Side-chain changes in an antibody Fv modelled against a Hyphomicrobium DUF3572 protein

The surface covered by this antibody Fv is a mostly helical patch, with nonpolar and charged side chains close together, on a DUF3572 domain-containing protein from an unclassified Hyphomicrobium. All structures and outcomes described here are model predictions, and none has been measured in an experiment.

Target sequence: MQSDRAESIGVSALLFLAGETDRLVRFLTLTGLGPAELRAESRSPRILAAVLEHLLQDESLLLVFCASDSVPPEDIAPARRLLAEIAGEIDDPEFSA

Starting design: VH: QVQLQESGAEVMKPGASVKISCKATGYTFTDYAIEWVKQRPGHGLEWIGEIYPDDGKTYYNEKFKGKATFTADTSSNTAYMQLSSLTSEDSAVYYCARAQGPFAYWGQGTTLTVSS VL: DIELTQSPATLSVTPGDSVSLSCRASQSDVLFMHWYQQKSHESPRLLIKYDDILESGIPSRFSGSGSGTDFTLSINSVETEDFGMYFCQQTTGYPLTFGGGTKLEIK

In silico complex, binder last:
Amino acid sequence: MQSDRAESIGVSALLFLAGETDRLVRFLTLTGLGPAELRAESRSPRILAAVLEHLLQDESLLLVFCASDSVPPEDIAPARRLLAEIAGEIDDPEFSA
Amino acid sequence: QVQLQESGAEVMKPGASVKISCKATGYTFTDYAIEWVKQRPGHGLEWIGEIYPDDGKTYYNEKFKGKATFTADTSSNTAYMQLSSLTSEDSAVYYCARAQGPFAYWGQGTTLTVSS
Amino acid sequence: DIELTQSPATLSVTPGDSVSLSCRASQSDVLFMHWYQQKSHESPRLLIKYDDILESGIPSRFSGSGSGTDFTLSINSVETEDFGMYFCQQTTGYPLTFGGGTKLEIK
Repeated sequence: MQSDRAESIGVSALLFLAGETDRLVRFLTLTGLGPAELRAESRSPRILAAVLEHLLQDESLLLVFCASDSVPPEDIAPARRLLAEIAGEIDDPEFSA
Repeated sequence: QVQLQESGAEVMKPGASVKISCKATGYTFTDYAIEWVKQRPGHGLEWIGEIYPDDGKTYYNEKFKGKATFTADTSSNTAYMQLSSLTSEDSAVYYCARAQGPFAYWGQGTTLTVSS
Repeated sequence: DIELTQSPATLSVTPGDSVSLSCRASQSDVLFMHWYQQKSHESPRLLIKYDDILESGIPSRFSGSGSGTDFTLSINSVETEDFGMYFCQQTTGYPLTFGGGTKLEIK
């Protein structure tokens, strides 16, 4: 997975959640992210990874996103992992400097 | 082609109720929220609330709770807004819109005049 | 509620001028700003979505930007068809809110 594709998937996912106010409000509530924090870092790898993690926790929502934006569902977990690694967050022991 | 067609202009007396319709064509009705917006001269655009036609879930601006009631009929692809206990403050143009984040598609507007 | 304050209330310009319309959120809790144009006796028309994404069919002389609580709609080289009302909108939180509008008029 290349970093520009992972970023593209993350941005598309964020816009998908923002497409319905109740989806966006649910995302903010469940993740504990504040709108001010999200606004300040809206395109950062950290925020985009959090978006993809939210989708990975809700399979029905994940599949709606993947169908609407023509993203293979199998690409979501690798995209989240790469974005998390770019952000300097390590949640996979295979990450190395 | 996405289209939202609202019902025609209404002239009503104070204390009456009115039901405005919004017929959707050109897309899958249950896939998107329908938004309702009020516009009076000098007051700009006010969001009244929204309905999700797939499960009928509604969210209202607190200012319009008790004034507006939303329903949706998935067999006719039509959303409805009922306004109750009409006063002169309810005289306005009322829009329905389809949301996907912003409101990209709007009805033509329904003019409501409340006068005695 | 998230209050959106648009300024100026009225902007008088000559066709060919470039202008900027301001929308200020009362709090830093607006994720994205959307912008609409409304001409006399017409429904609102979406121009810009998610701060800076041009809606399909909208001329490229329109652009948007935002930083913190301050959001801007810019029109490069105003044309005669651009005169009318302009509204900003947030859809980040309930209730959804619009700005009070800026009237763009011929000088």

Residues are numbered sequentially along each chain, not by an antibody scheme. Each variant is built on the running best, initially the starting design, and compared with it.

The first variant has serine in place of light-chain Phe32, a CDR-L1 residue whose ring rests on target Leu14, Leu15 and Ala18. Computed binding goes down sharply, and the Fv can no longer be placed on the target with confidence. A small, polar serine probably cannot cover this nonpolar stretch of helix.

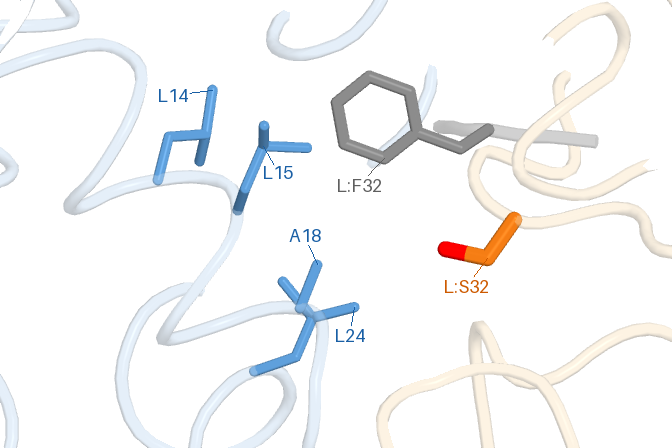
Serine in place of light-chain Phe32 near target Leu14, Leu15, Ala18 and Leu24, with the old side chain gray, the new one orange and target residues blue. The close-ups each come from a single predicted structure, whose polar contacts are dashed; the description keeps to bonds found in a majority of the models.

In CDR-L3, glycine is tried in place of light-chain Tyr94, which lies against target Thr21, Asp22 and Val25 and hydrogen-bonds to the Asp22 backbone. The result is a large drop in computed binding, with no reliable pose. Glycine offers neither a ring nor a hydroxyl, and its flexibility may also loosen the loop.

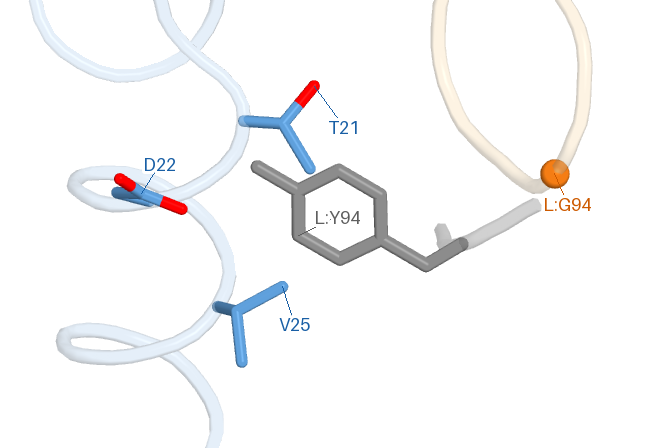
Glycine in place of light-chain Tyr94, with target Thr21, Asp22 and Val25.

Next comes asparagine in place of heavy-chain Gln100, a CDR-H3 residue that only grazes target Gly19. Computed binding goes up, and this variant becomes the running best. Asparagine keeps the amide on a side chain one carbon shorter and meets Gly19 just as lightly, so the contacts do not account for the gain.

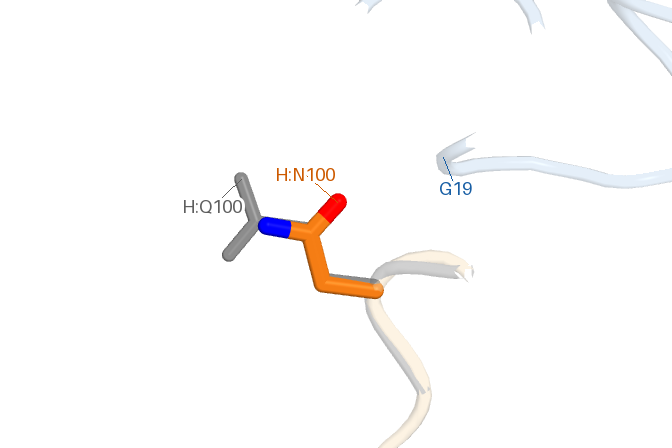
Asparagine in place of heavy-chain Gln100, with target Gly19.

Another variant puts isoleucine in place of light-chain Leu31, which sits against target Leu24, Leu38 and Arg39 and forms a backbone hydrogen bond with Arg39. Here computed binding goes down. Isoleucine keeps that bond and both leucine contacts, but trades packing on Arg39 for target Pro35. Meanwhile, light-chain Phe32 loses target Leu15, and light-chain Thr92 loses target Leu24 and Pro35. Branching closer to the backbone may disturb the fit of these neighbours.

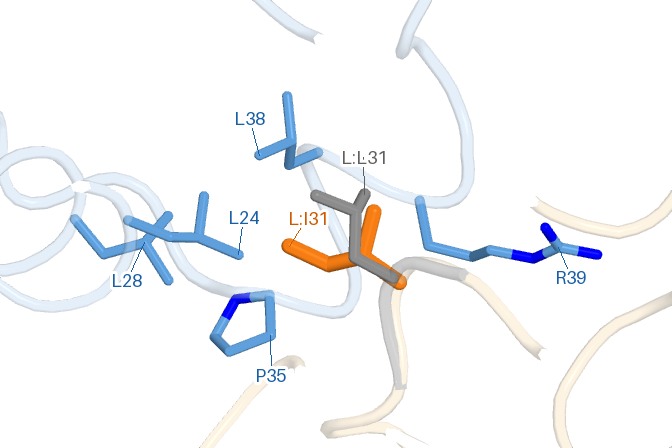
Isoleucine in place of light-chain Leu31, with target Leu24, Leu28, Pro35, Leu38 and Arg39.

Two changes then arrive together: glutamine in place of heavy-chain Gly101, which shares a backbone hydrogen bond with target Gly19, and serine in place of light-chain Gly93, which brushes target Thr21 and Val25. With the pair, computed binding goes up, and both are carried forward.

The new residues themselves make little contact, the glutamine skimming Gly19 and the serine Thr21, but the interface shifts around them. In CDR-H1, heavy-chain Asp31 gains a backbone hydrogen bond with target Arg23, and both it and heavy-chain Tyr32 reach target Val64. Heavy-chain Tyr52 gives up its packing on target Glu20 and its earlier hydrogen bond to Asp22, while light-chain Ser28 loses a backbone bond to target Ala36. Replacing the glycines may reshape the loops, although neither change can be credited alone.

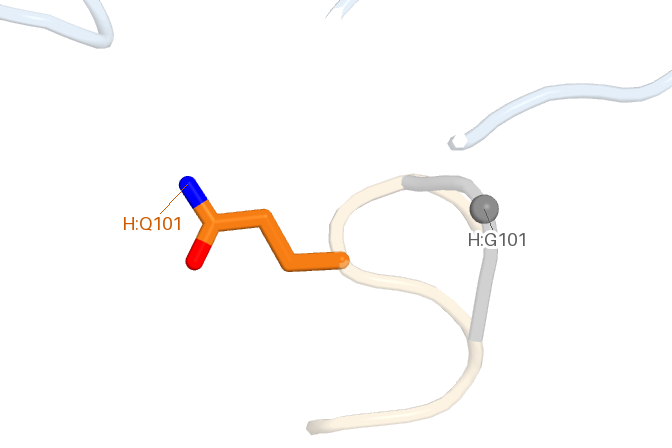
Glutamine in place of heavy-chain Gly101, with the old binder laid onto the new pose and no target residue close enough to be drawn.

The following variant restores glutamine in place of heavy-chain Asn100, which by now rests on target Phe16 and Gly19 and bonds to Gly19 backbone to backbone. Computed binding is about the same, and asparagine stays. Glutamine retains the bond without the packing, and light-chain Tyr50 loses its contact with Gly19. The earlier advantage of asparagine thus seems to depend on the surrounding residues.

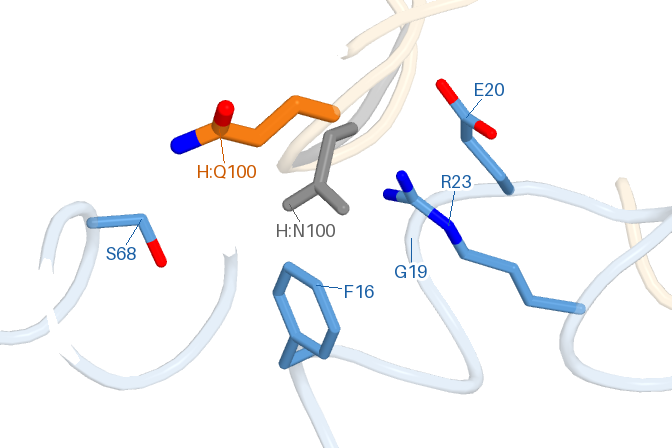
Glutamine in place of heavy-chain Asn100, with target Phe16, Gly19, Glu20, Arg23 and Ser68.

Tyrosine is then tested in place of light-chain Thr92, a CDR-L3 residue in contact with target Pro35. This sends computed binding far down. The ring keeps Pro35 and reaches target Leu28, but light-chain Tyr94 stops packing on target Asp22, and light-chain Tyr50 exchanges its packing on target Gly19 for a hydrogen bond to that residue's backbone. The added bulk may displace the neighbouring aromatics, though these shifts hardly explain so large a loss.

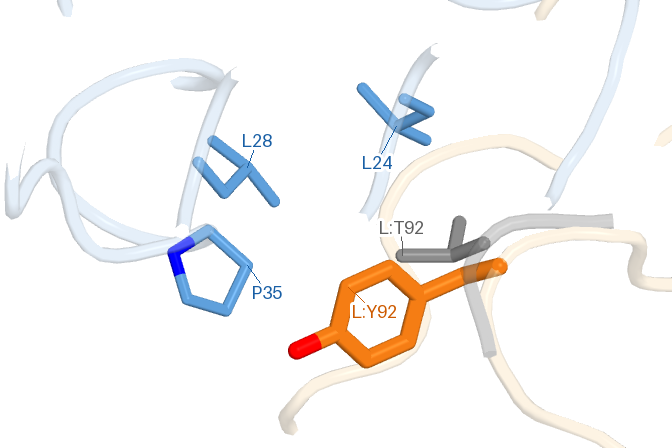
Tyrosine in place of light-chain Thr92, with target Leu24, Leu28 and Pro35.

One variant combines glycine in place of heavy-chain Asn100 with proline in place of light-chain Ser93. The asparagine touches target Phe16 and Gly19, while the serine just meets target Thr21. Computed binding goes down steeply. Glycine keeps only the backbone bond to Gly19, and proline makes no lasting contact. Heavy-chain Tyr32 leaves target Val64, light-chain Thr92 shifts from target Pro35 to Leu24, and other light-chain contacts rearrange. Extra freedom in CDR-H3, a constrained backbone in CDR-L3, or both could be responsible.

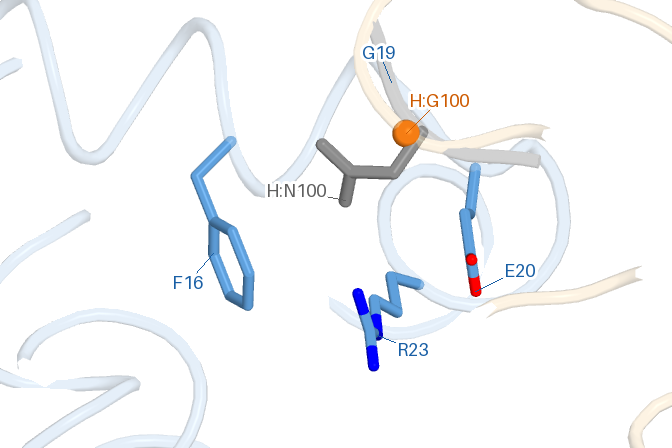
Glycine in place of heavy-chain Asn100, with target Phe16, Gly19, Glu20 and Arg23.

A single change follows, methionine in place of heavy-chain Asn100, again altering the residue that lies on target Phe16 and Gly19. For this variant, computed binding goes down. Methionine still meets Phe16 and keeps the backbone bond, and light-chain Phe71 gains contact with target Arg39. However, neither the methionine nor light-chain Tyr50 packs on Gly19, and heavy-chain Tyr32 loses target Val64. Since the similarly long glutamine is tolerated, the missing polar amide may matter more than length.

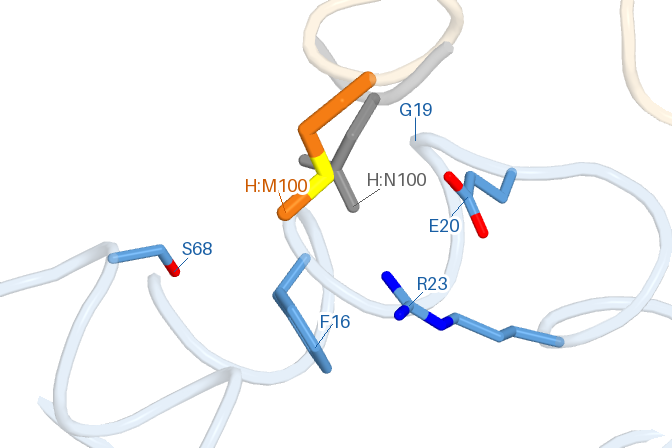
Methionine in place of heavy-chain Asn100, with target Phe16, Gly19, Glu20, Arg23 and Ser68.

In CDR-L2, histidine goes in place of light-chain Tyr50, which covers target Leu15, Ala18 and Gly19 and hydrogen-bonds to the Leu15 backbone. Computed binding holds roughly steady, so the running best keeps tyrosine. Histidine lacks the bond and the Gly19 contact but still lies on Leu15 and Ala18, suggesting that a ring over these nonpolar residues does most of the work.

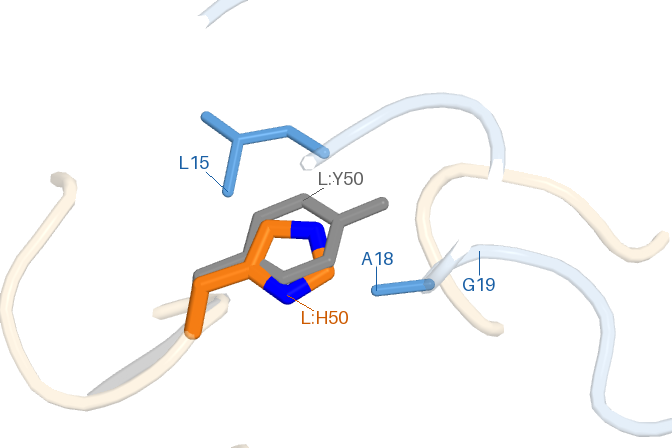
Histidine in place of light-chain Tyr50, with target Leu15, Ala18 and Gly19.

The next change is threonine in place of light-chain Leu96, a CDR-L3 residue resting on target Thr21. There is little movement in computed binding, and leucine is retained. The new hydroxyl hydrogen-bonds to Thr21, light-chain Phe71 and Thr92 pick up target Arg39 and Leu24 respectively, and heavy-chain Tyr52 loses a bond to the target Asp22 backbone. Having both a methyl and a hydroxyl, Thr21 can plausibly accept either kind of partner.

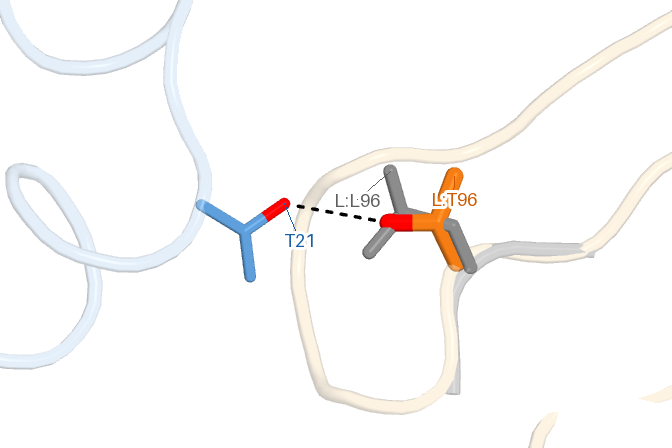
Threonine in place of light-chain Leu96, with target Thr21.

Alanine is tried in place of light-chain Ser93, whose only contact is a glancing one with target Thr21. Computed binding is essentially unchanged, and serine remains. Alanine touches Thr21 just as faintly, so the serine hydroxyl appears to contribute little.

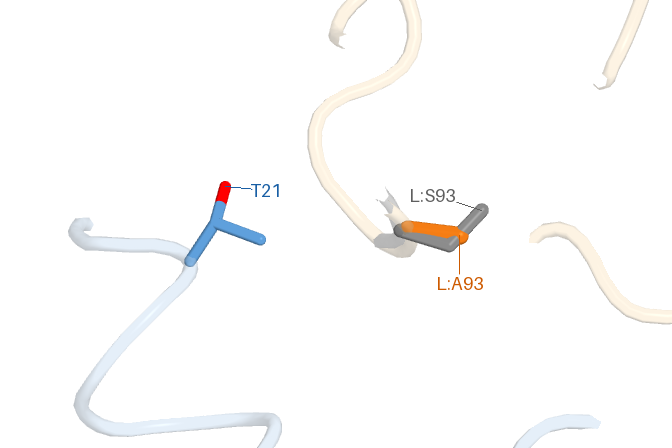
Alanine in place of light-chain Ser93, with target Thr21.

A further variant has arginine in place of heavy-chain Tyr32, the CDR-H1 ring lying against target Val64. Down goes computed binding. The arginine loses Val64 and brings its positive charge close to target Arg23, where repulsion is likely. Heavy-chain Lys57 also loses its salt bridge with target Asp22, and heavy-chain Asn100 and light-chain Tyr50 stop packing on target Gly19. A new contact between light-chain Phe71 and target Arg39 evidently does not compensate.

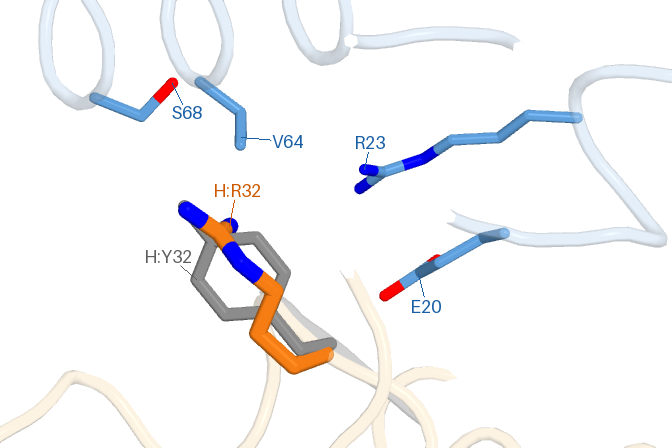
Arginine in place of heavy-chain Tyr32, with target Glu20, Arg23, Val64 and Ser68.

Glutamate is then put in place of light-chain Tyr94, which in the running best lies on target Thr21 and Asp22 and still bonds to the Asp22 backbone. Computed binding goes down by a wide margin, and no dependable pose emerges. Losing the ring is probably reason enough, given the earlier glycine result, and a negative charge beside Asp22 may add to the cost.

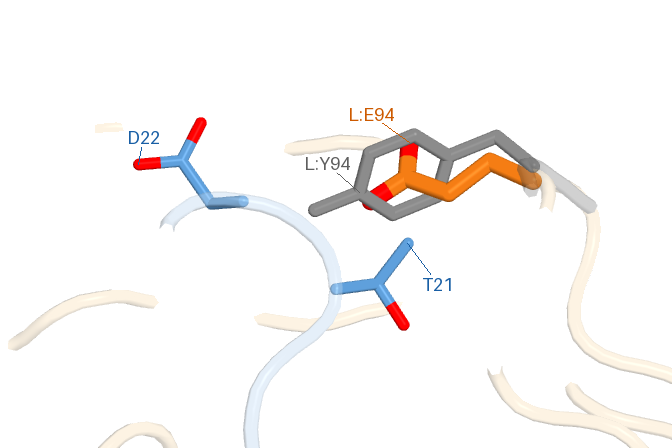
Glutamate in place of light-chain Tyr94, with the variant laid onto the earlier design's pose beside target Thr21 and Asp22.

Glycine in place of light-chain Tyr94 is also tested on the present running best, removing the same side chain from target Thr21 and Asp22. Once again computed binding goes far down and the pose is uncertain. The gains made elsewhere apparently cannot stand in for this tyrosine.

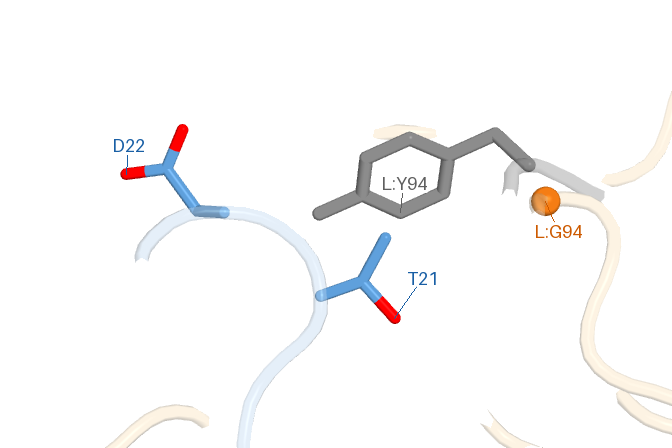
Glycine in place of light-chain Tyr94, with target Thr21 and Asp22.

In CDR-H2, arginine goes in place of heavy-chain Tyr52, which rests on target Asp22 and hydrogen-bonds to its backbone. Computed binding goes up, making this the running best. The arginine stays against Asp22 and forms salt bridges with both it and target Glu20, while heavy-chain Asn100 loses its packing on target Gly19. Like the arginine tried at heavy-chain position 32, it comes near target Arg23, but here the acidic partners probably outweigh the repulsion.

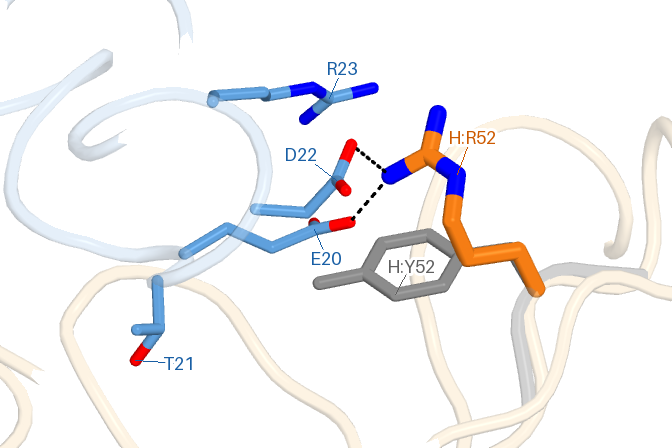
Arginine in place of heavy-chain Tyr52, with target Glu20, Thr21, Asp22 and Arg23.

The best design overall therefore differs from the start by heavy-chain Arg52, Asn100 and Gln101 and light-chain Ser93. Its computed binding is far above that of the starting design, and its interface is predicted with confidence.

Final design: VH: QVQLQESGAEVMKPGASVKISCKATGYTFTDYAIEWVKQRPGHGLEWIGEIRPDDGKTYYNEKFKGKATFTADTSSNTAYMQLSSLTSEDSAVYYCARANQPFAYWGQGTTLTVSS VL: DIELTQSPATLSVTPGDSVSLSCRASQSDVLFMHWYQQKSHESPRLLIKYDDILESGIPSRFSGSGSGTDFTLSINSVETEDFGMYFCQQTTSYPLTFGGGTKLEIK

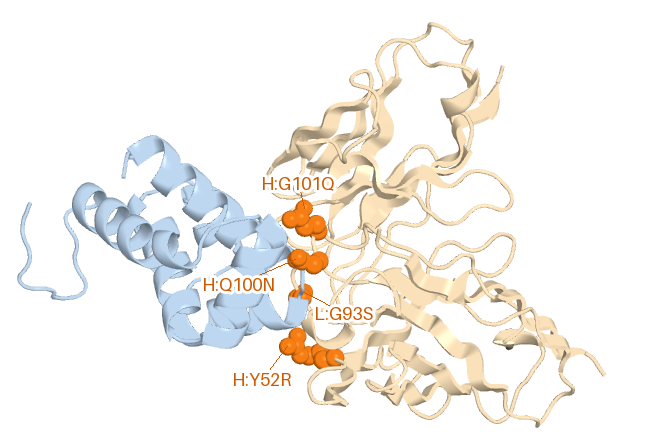
The whole final complex, with the target pale blue, the binder pale orange and side chains that differ from the start as orange spheres.

Against this target, the predictions favor keeping aromatic side chains at light-chain Phe32, over target Leu15 and Ala18, and at light-chain Tyr94, over target Thr21 and Asp22. They prefer leucine at light-chain position 31, against target Leu24, Leu38 and Arg39, and the compact light-chain Thr92 beside target Pro35. Light-chain Asp51 pairs with Arg39 in both the starting and final designs, though it is never varied.

On the heavy chain, they favor arginine at position 52 facing target Glu20 and Asp22, tyrosine at 32 on target Val64, and an amide side chain at 100 near target Phe16 and Gly19. Heavy-chain Gln101 and light-chain Ser93 are supported only as a pair. There is some latitude on the light chain, for histidine at 50, alanine at 93 or threonine at 96.

The predictions count against removing the light-chain rings at 32 or 94, isoleucine at light-chain 31, a bulky ring at light-chain 92, methionine at heavy-chain 100, and glycine there combined with proline at light-chain 93. They also discourage positive charge near target Arg23 unless it can pair with an acidic residue.